Interviewer: The target is a DUF3168 domain-containing protein: MMDIGGKIADLLKASPAAALVDGRIYRLKNPSGKFPAITYFVYSANGELYGDGAEESTHFGVQIDIFTPASFVAIYNAVMEAMLQNGFIRDFETEMHEDDTGLNHKVIRFNYNEF

The starting design is a 94-residue minibinder: MKTLREEVEERRREVERLKEEARKIPGLPEKARNLVRAFADSVRAFEKFANGESSEGDLGYSPEELEVLAYLTLKLVRRRAEELREAIRRARAR

Predicted complex (target, then binder):
Amino acid sequence: MMDIGGKIADLLKASPAAALVDGRIYRLKNPSGKFPAITYFVYSANGELYGDGAEESTHFGVQIDIFTPASFVAIYNAVMEAMLQNGFIRDFETEMHEDDTGLNHKVIRFNYNEF
Amino acid sequence: MKTLREEVEERRREVERLKEEARKIPGLPEKARNLVRAFADSVRAFEKFANGESSEGDLGYSPEELEVLAYLTLKLVRRRAEELREAIRRARAR
Repeated sequence: MMDIGGKIADLLKASPAAALVDGRIYRLKNPSGKFPAITYFVYSANGELYGDGAEESTHFGVQIDIFTPASFVAIYNAVMEAMLQNGFIRDFETEMHEDDTGLNHKVIRFNYNEF
Repeated sequence: MKTLREEVEERRREVERLKEEARKIPGLPEKARNLVRAFADSVRAFEKFANGESSEGDLGYSPEELEVLAYLTLKLVRRRAEELREAIRRARAR
């Protein structure tokens, strides 16, 4: 199985989003306790065979989370551009304010097919 | 403090309740119908992670990582429930 998580980390670290979060891009959880930060994870990976059994593709579902006490808009725009330019298709997004931490939290899910 | 299994059971019941409420609204907007599907999907993903399984496919996560994913997914489940309840409220007010 392709390391799609490593691909996501690499493309985000090479994007303008990296500077906006001071390099805080982590798998699953933010160990630094500092913000703004981005986390990412894969929530699904399914293999597919064509009817003749000759080829495979893998469908990935991935989630990017942005946490910041301020506006996430610049970070969101940078993340969206980087992901879309690299073959990810936005599935959905939502956002919330986390009262316990005082953070604004943007959630973005993408689909990705690997052949 | 609730266990992950108790949370799964409560979220599954919530799916059925909110689906029923949505079904009763004539002309429910497409955005609200999409939220019903998204909420149900997120609860299924939560259940799989809570059971030590990947939502879809083998993701290679350890048991500890699957538990982390369950709690992350529960956060999304709760947010989607809020979004769906708000969409239902707006649709009823029309």

How does it sit?

Designer: Every structure and outcome here is computed rather than measured. The binder's third helix lies across the target's strands, placing Leu69 and Leu72 against target Phe41, and Leu76 and Arg80 against target Phe92. In the preceding binder loop, Leu59 rests along target residues Val42 to Ala45, while Tyr61 hydrogen-bonds to the target's backbone.

Interviewer: The first trial changes the binder's leucine 76 to arginine. What happens?

Designer: Predicted affinity falls sharply. Leucine lies against target Phe92, whereas the arginine variant has no reliable placement. A charge probably suits this aromatic patch poorly. The start remains the running best.

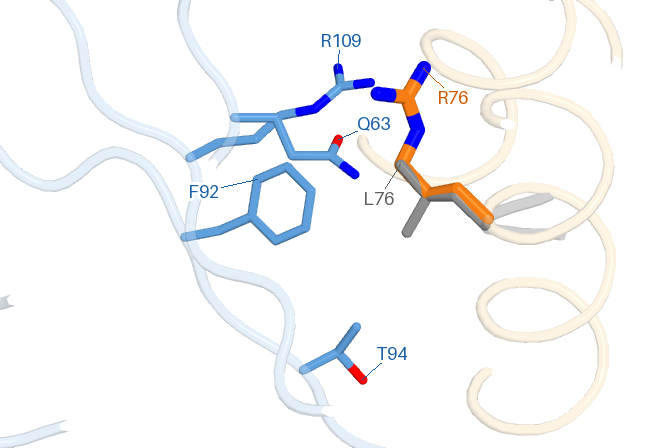
Leucine 76 to arginine, overlaid on the earlier pose near target Phe92 and Arg109, with the old side chain gray, the new orange and target residues blue. The close-ups each come from a single predicted structure, whose polar contacts are dashed; only those that persist from model to model count as bonds in the text.

Interviewer: What about aspartate 58 to methionine, in the loop?

Designer: Predicted affinity holds about level. Aspartate has no steady partner, and methionine reaches target Ser44, apparently to little effect. Aspartate stays.

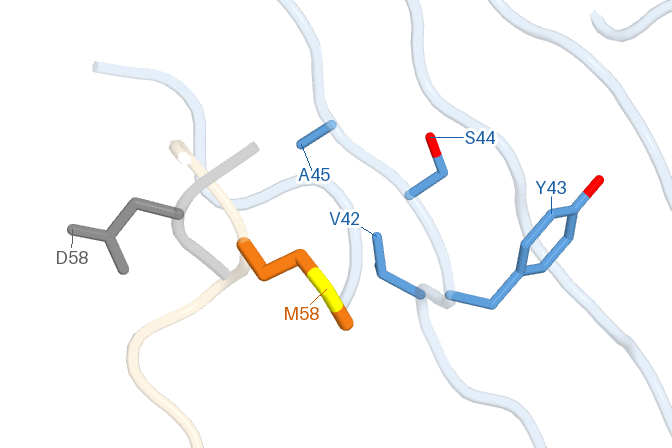
Aspartate 58 to methionine, beside target Val42 to Ala45.

Interviewer: And nearby, glutamate 56 to histidine?

Designer: There is little predicted change. A hydrogen bond to target Asn46 gives way to contact with target Ser44, perhaps an even trade. The mutation is not kept.

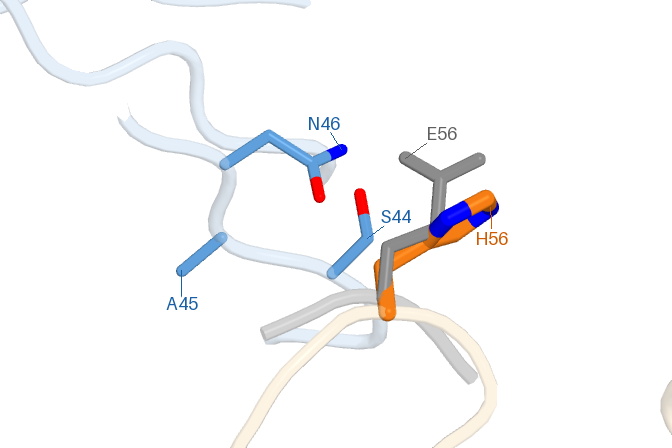
Glutamate 56 to histidine, with target Ser44, Ala45 and Asn46.

Interviewer: How does leucine 59 to aspartate fare?

Designer: It brings a large predicted loss, so leucine stays. Leucine covers target Val42, Tyr43, Ser44 and Ala45, and with aspartate no dependable complex emerges. A short, charged side chain is probably too costly to pull out of water here.

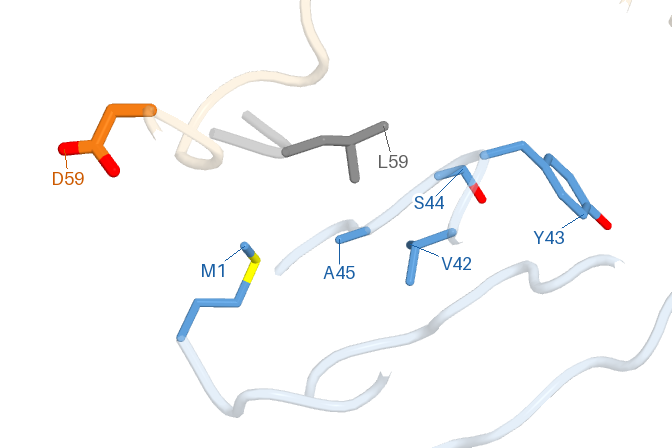
Leucine 59 to aspartate, overlaid on the earlier pose beside target Val42 to Ala45.

Interviewer: Suppose the loop changes glycine 57 to proline?

Designer: Predicted binding is much the same. Glycine only grazes target Ala45 and Asn46, while proline settles against them. The loop seems to tolerate the rigid ring without profiting, and glycine remains.

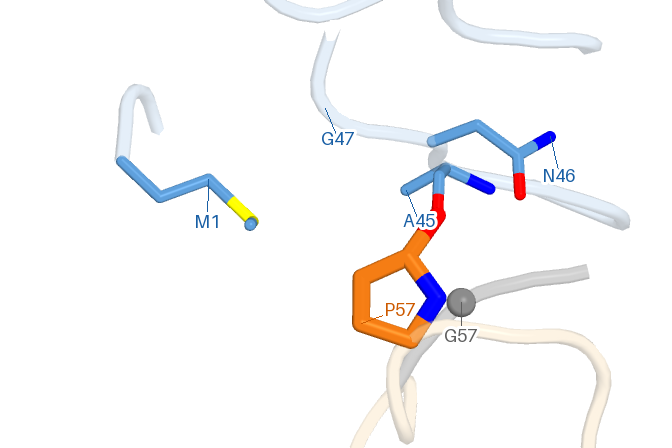
Glycine 57 to proline, near target Ala45 and Asn46.

Interviewer: What does tyrosine 61 to leucine do?

Designer: It is predicted to diminish binding greatly, and is dropped. Tyrosine leans on target Arg27 and hydrogen-bonds to the backbone of target Val42. Leucine has neither ring nor hydroxyl, which may explain why this variant's position is uncertain.

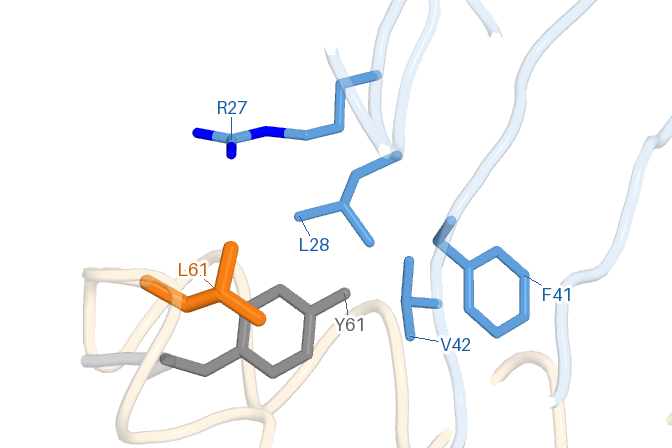
Tyrosine 61 to leucine, with target Arg27 and Val42.

Interviewer: In the second helix, what about glutamate 47 to leucine?

Designer: Predicted affinity rises, making this the running best. Neither side chain has a steady target contact, so direct packing cannot explain it. Elsewhere, binder Arg37 gains a salt bridge to target Asp91, and binder Ala38 meets target Phe92 and Arg109, while binder Leu69 leaves target Leu28. The helix may be settling differently.

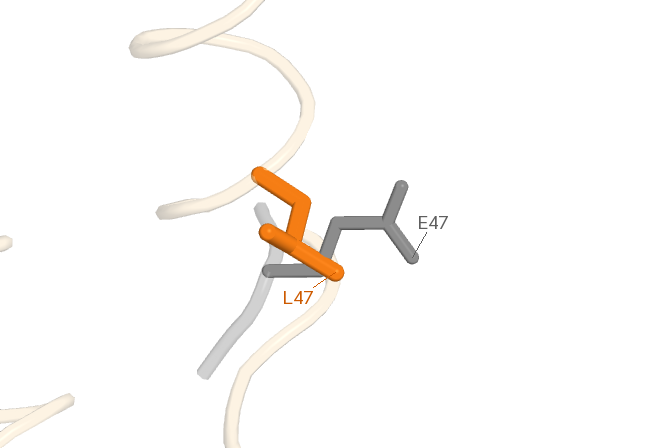
Glutamate 47 to leucine, with the old binder overlaid on the new pose.

Interviewer: On that background, a trial pairs alanine 45 to valine with leucine 72 to lysine. The result?

Designer: A large predicted gain, and both carry forward. Binder Val45 reaches target Tyr43, where alanine has no steady contact. Binder Lys72 keeps leucine's contact with target Phe41 and adds packing against target Leu28, hydrogen bonds to that residue's backbone and target Thr39, and a salt bridge to target Asp65. Lysine's greasy stem and charged tip plausibly suit this mixed surface, but neither mutation is tested alone.

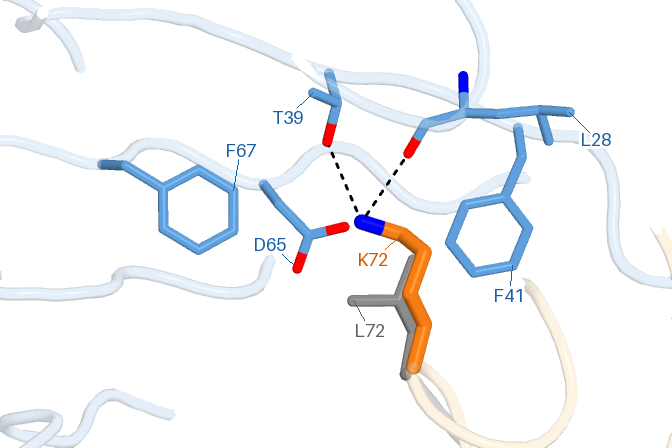
Leucine 72 to lysine, among target Leu28, Thr39, Phe41 and Asp65.

Interviewer: Farther along the third helix, arginine 80 to leucine?

Designer: That is predicted to boost binding, and it joins the running best. Arginine touches target Phe92, while leucine touches both Phe92 and Thr94, suggesting that a compact hydrophobic group fits better. Other contacts shift too: binder Arg37 regains the bridge to target Asp91 lost in the previous trial, and binder Lys72 loses its bond to target Thr39.

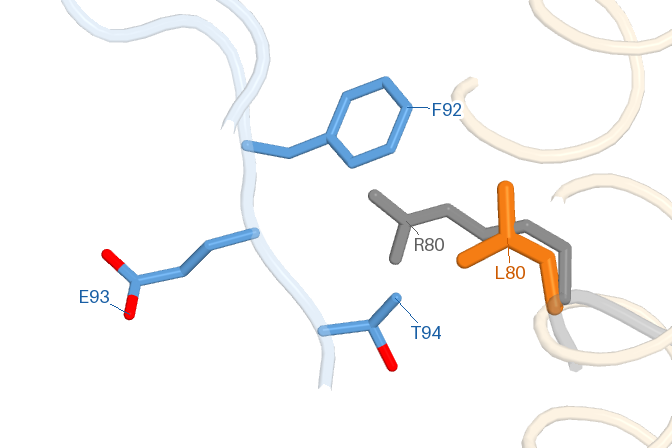
Arginine 80 to leucine, beside target Phe92 and Thr94.

Interviewer: And changing that leucine 80 to lysine?

Designer: Predicted affinity falls, so leucine stays. Like arginine, lysine reaches target Phe92 but misses Thr94, consistent with a preference for nonpolar packing across both.

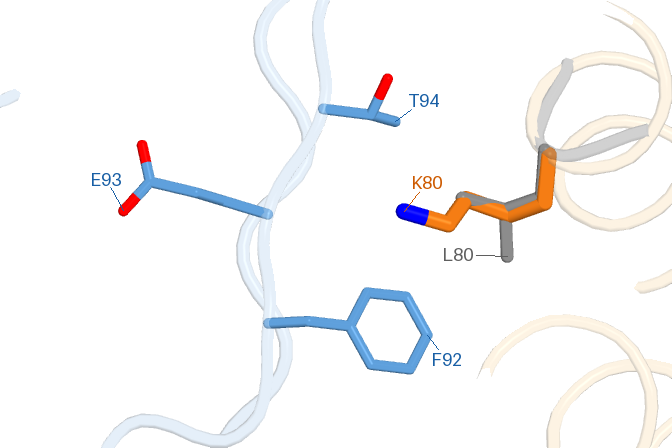
Leucine 80 to lysine, beside target Phe92 and Thr94.

Interviewer: What about glutamate 65 to isoleucine together with leucine 76 to glutamate?

Designer: The predicted loss is large, and neither is kept. In the running best, binder Glu65 forms a salt bridge with target Arg27, and binder Leu76 touches target Phe92 and Arg109. The variant cannot be placed with confidence. Charge at position 76 is a suspect, given the arginine result, though losing the bridge could also matter.

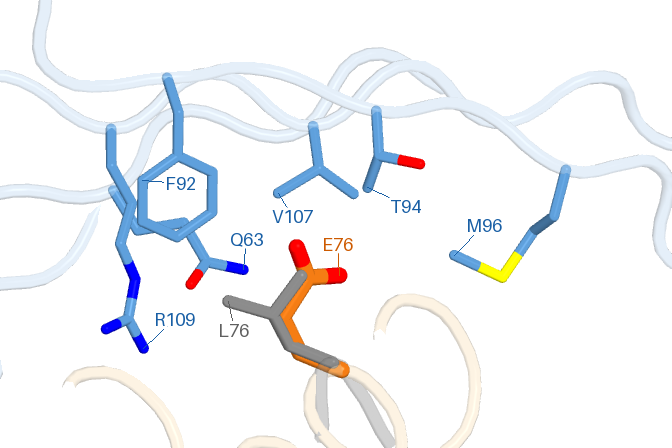
Leucine 76 to glutamate, overlaid on the earlier pose near target Phe92 and Arg109.

Interviewer: How does valine 45 to isoleucine compare?

Designer: Predicted affinity hardly moves. Valine by now only brushes target Tyr43. The larger isoleucine makes fuller contact without evident benefit, so valine remains.

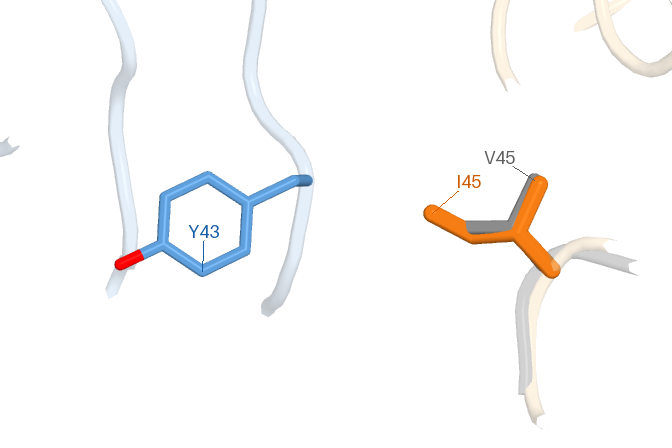
Valine 45 to isoleucine, next to target Tyr43.

Interviewer: Back in the loop, leucine 59 to phenylalanine?

Designer: The prediction is about even, and leucine stays. Both cover target Val42 to Ala45. Set beside the aspartate trial, this suggests that hydrophobic bulk matters more here than exact shape.

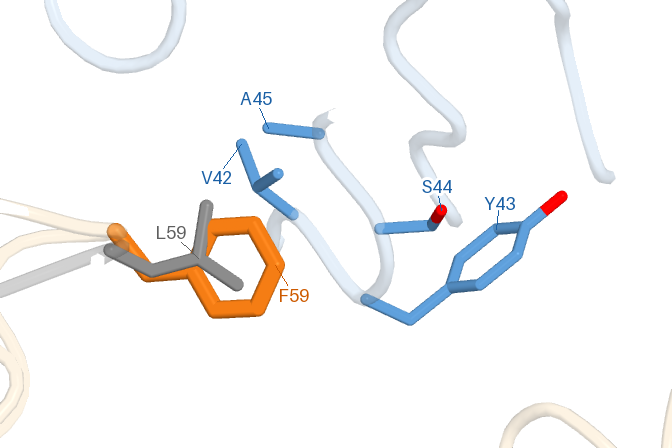
Leucine 59 to phenylalanine, along target Val42 to Ala45.

Interviewer: What of arginine 5 to glutamate, in the first helix?

Designer: Predicted binding is essentially unchanged. Neither residue has a steady target partner, which probably explains why reversing the charge matters so little. Arginine stays.

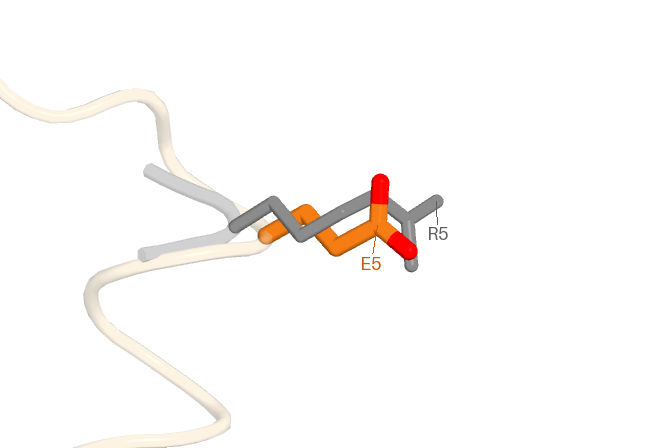
Arginine 5 to glutamate, with no target residue close enough to draw.

Interviewer: And glycine 57 to leucine combined with leucine 80 to glutamine?

Designer: Together they give a predicted loss and are set aside. Binder Leu57 adds contacts with target Ala45, Asn46 and Thr58, while binder Gln80 keeps target Phe92 but loses Thr94. That echoes lysine at position 80, although the two mutations' effects cannot be separated.

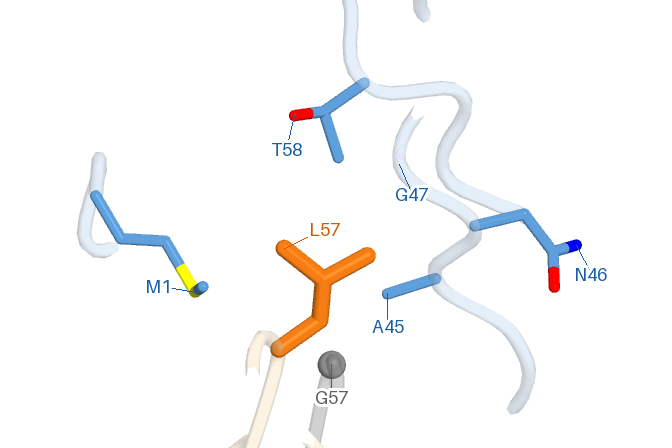
Glycine 57 to leucine, near target Ala45, Asn46 and Thr58.

Interviewer: What follows from glutamate 83 to arginine?

Designer: No appreciable predicted change, so glutamate remains. Both hydrogen-bond from the third helix to target Thr94. A threonine hydroxyl can donate or accept, which may be why either charge serves.

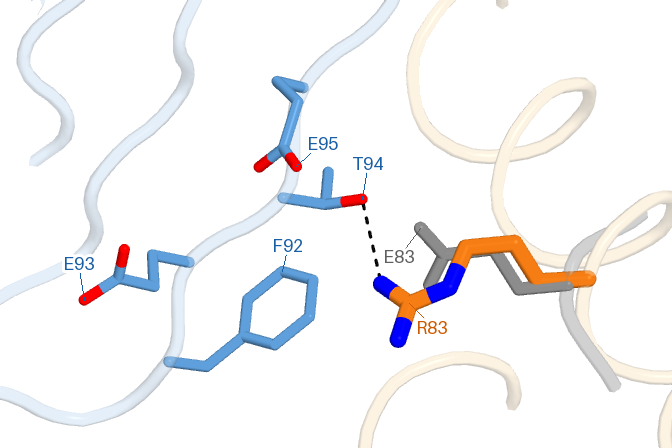
Glutamate 83 to arginine, beside target Phe92 to Glu95.

Interviewer: How about valine 68 to tryptophan with arginine 79 to serine?

Designer: Predicted affinity falls steeply, and the running best stands. Tryptophan touches target Leu28 and Lys29, as valine does. Serine keeps target Met96 but lacks arginine's contact with target Thr94 and its hydrogen bond to the backbone of target Glu95. The shorter reach is a plausible cause, but tryptophan's bulk may contribute.

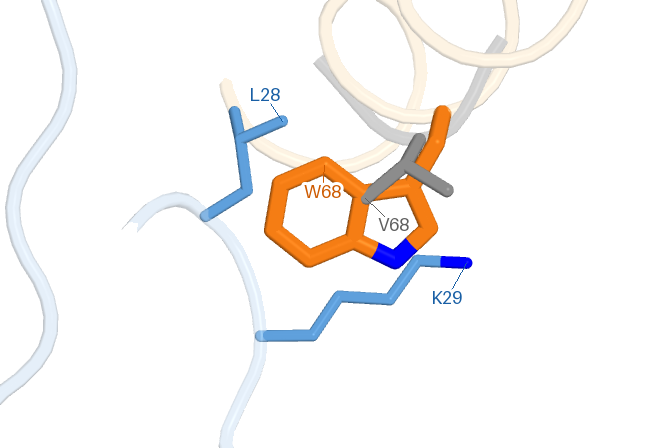
Valine 68 to tryptophan, with target Leu28 and Lys29.

Interviewer: What happens with glutamate 65 to aspartate?

Designer: Predicted affinity stays similar. Both touch target Leu28, and the salt bridge moves from target Arg27 to Lys29, apparently an adequate substitute. Glutamate is retained.

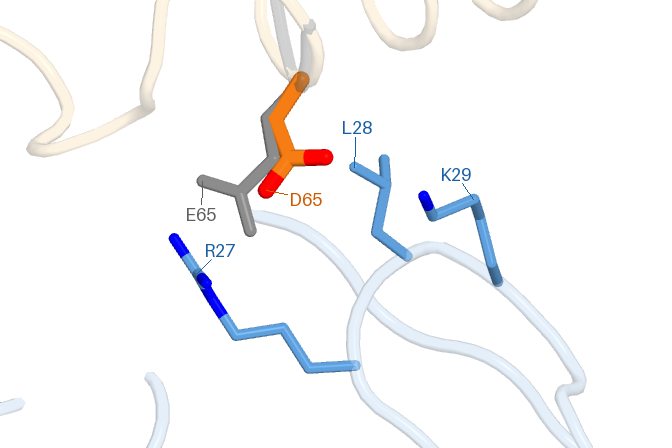
Glutamate 65 to aspartate, near target Arg27, Leu28 and Lys29.

Interviewer: And lysine 75 to threonine?

Designer: It is predicted to be roughly neutral, and is not kept. Lysine's salt bridge to target Glu98 disappears, and threonine merely skims target Met96. That bridge seems to contribute little, perhaps because water competes for both charges.

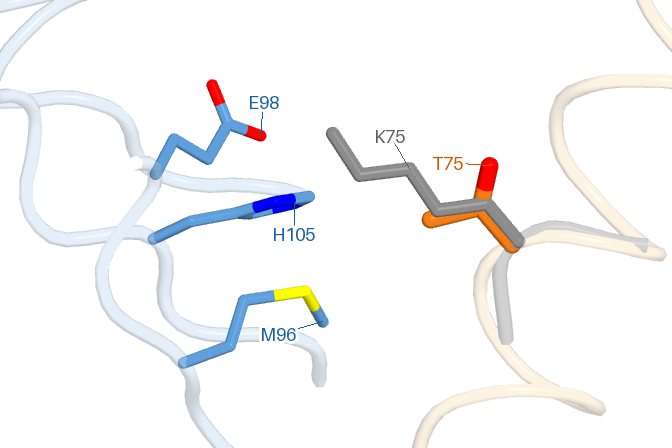
Lysine 75 to threonine, with target Met96, Glu98 and His105.

Interviewer: Which design is best overall?

Designer: The one combining glutamate 47 to leucine, alanine 45 to valine, leucine 72 to lysine and arginine 80 to leucine. It shows a large predicted gain over the start, with a confidently modelled interface.

Its sequence is: MKTLREEVEERRREVERLKEEARKIPGLPEKARNLVRAFADSVRVFLKFANGESSEGDLGYSPEELEVLAYKTLKLVRRLAEELREAIRRARAR

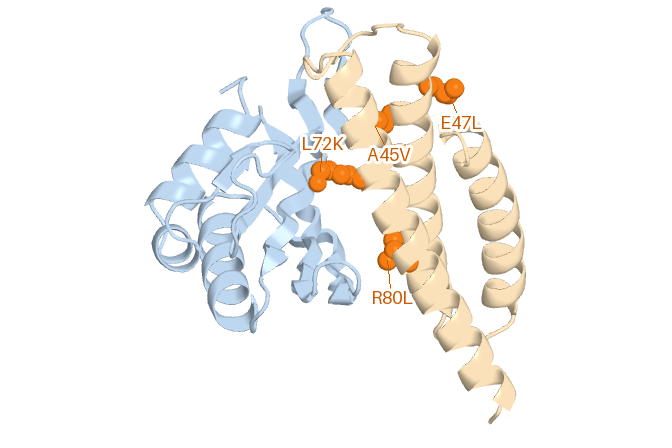
The final complex, with the target pale blue, the binder pale orange and side chains that differ from the start as orange spheres.

Interviewer: So what does this target want from a binder?

Designer: The predictions favor hydrophobic anchors on the target's strands: leucine or phenylalanine at binder position 59 along target Val42 to Ala45, and leucines at 76 and 80 around target Phe92. They also favor keeping binder Tyr61 and Arg79, which hydrogen-bond to the target's backbone, though the evidence for Arg79 comes from a paired mutation. Binder Val45 and Lys72 are favored as a pair, and Leu47 seems to help indirectly.

They argue against aspartate at binder position 59, leucine at 61, and charge at 76 or 80. Extra loop contacts and the salt bridge from binder Lys75 make little predicted difference, so the priority is to keep the anchors nonpolar and the backbone hydrogen bonds intact.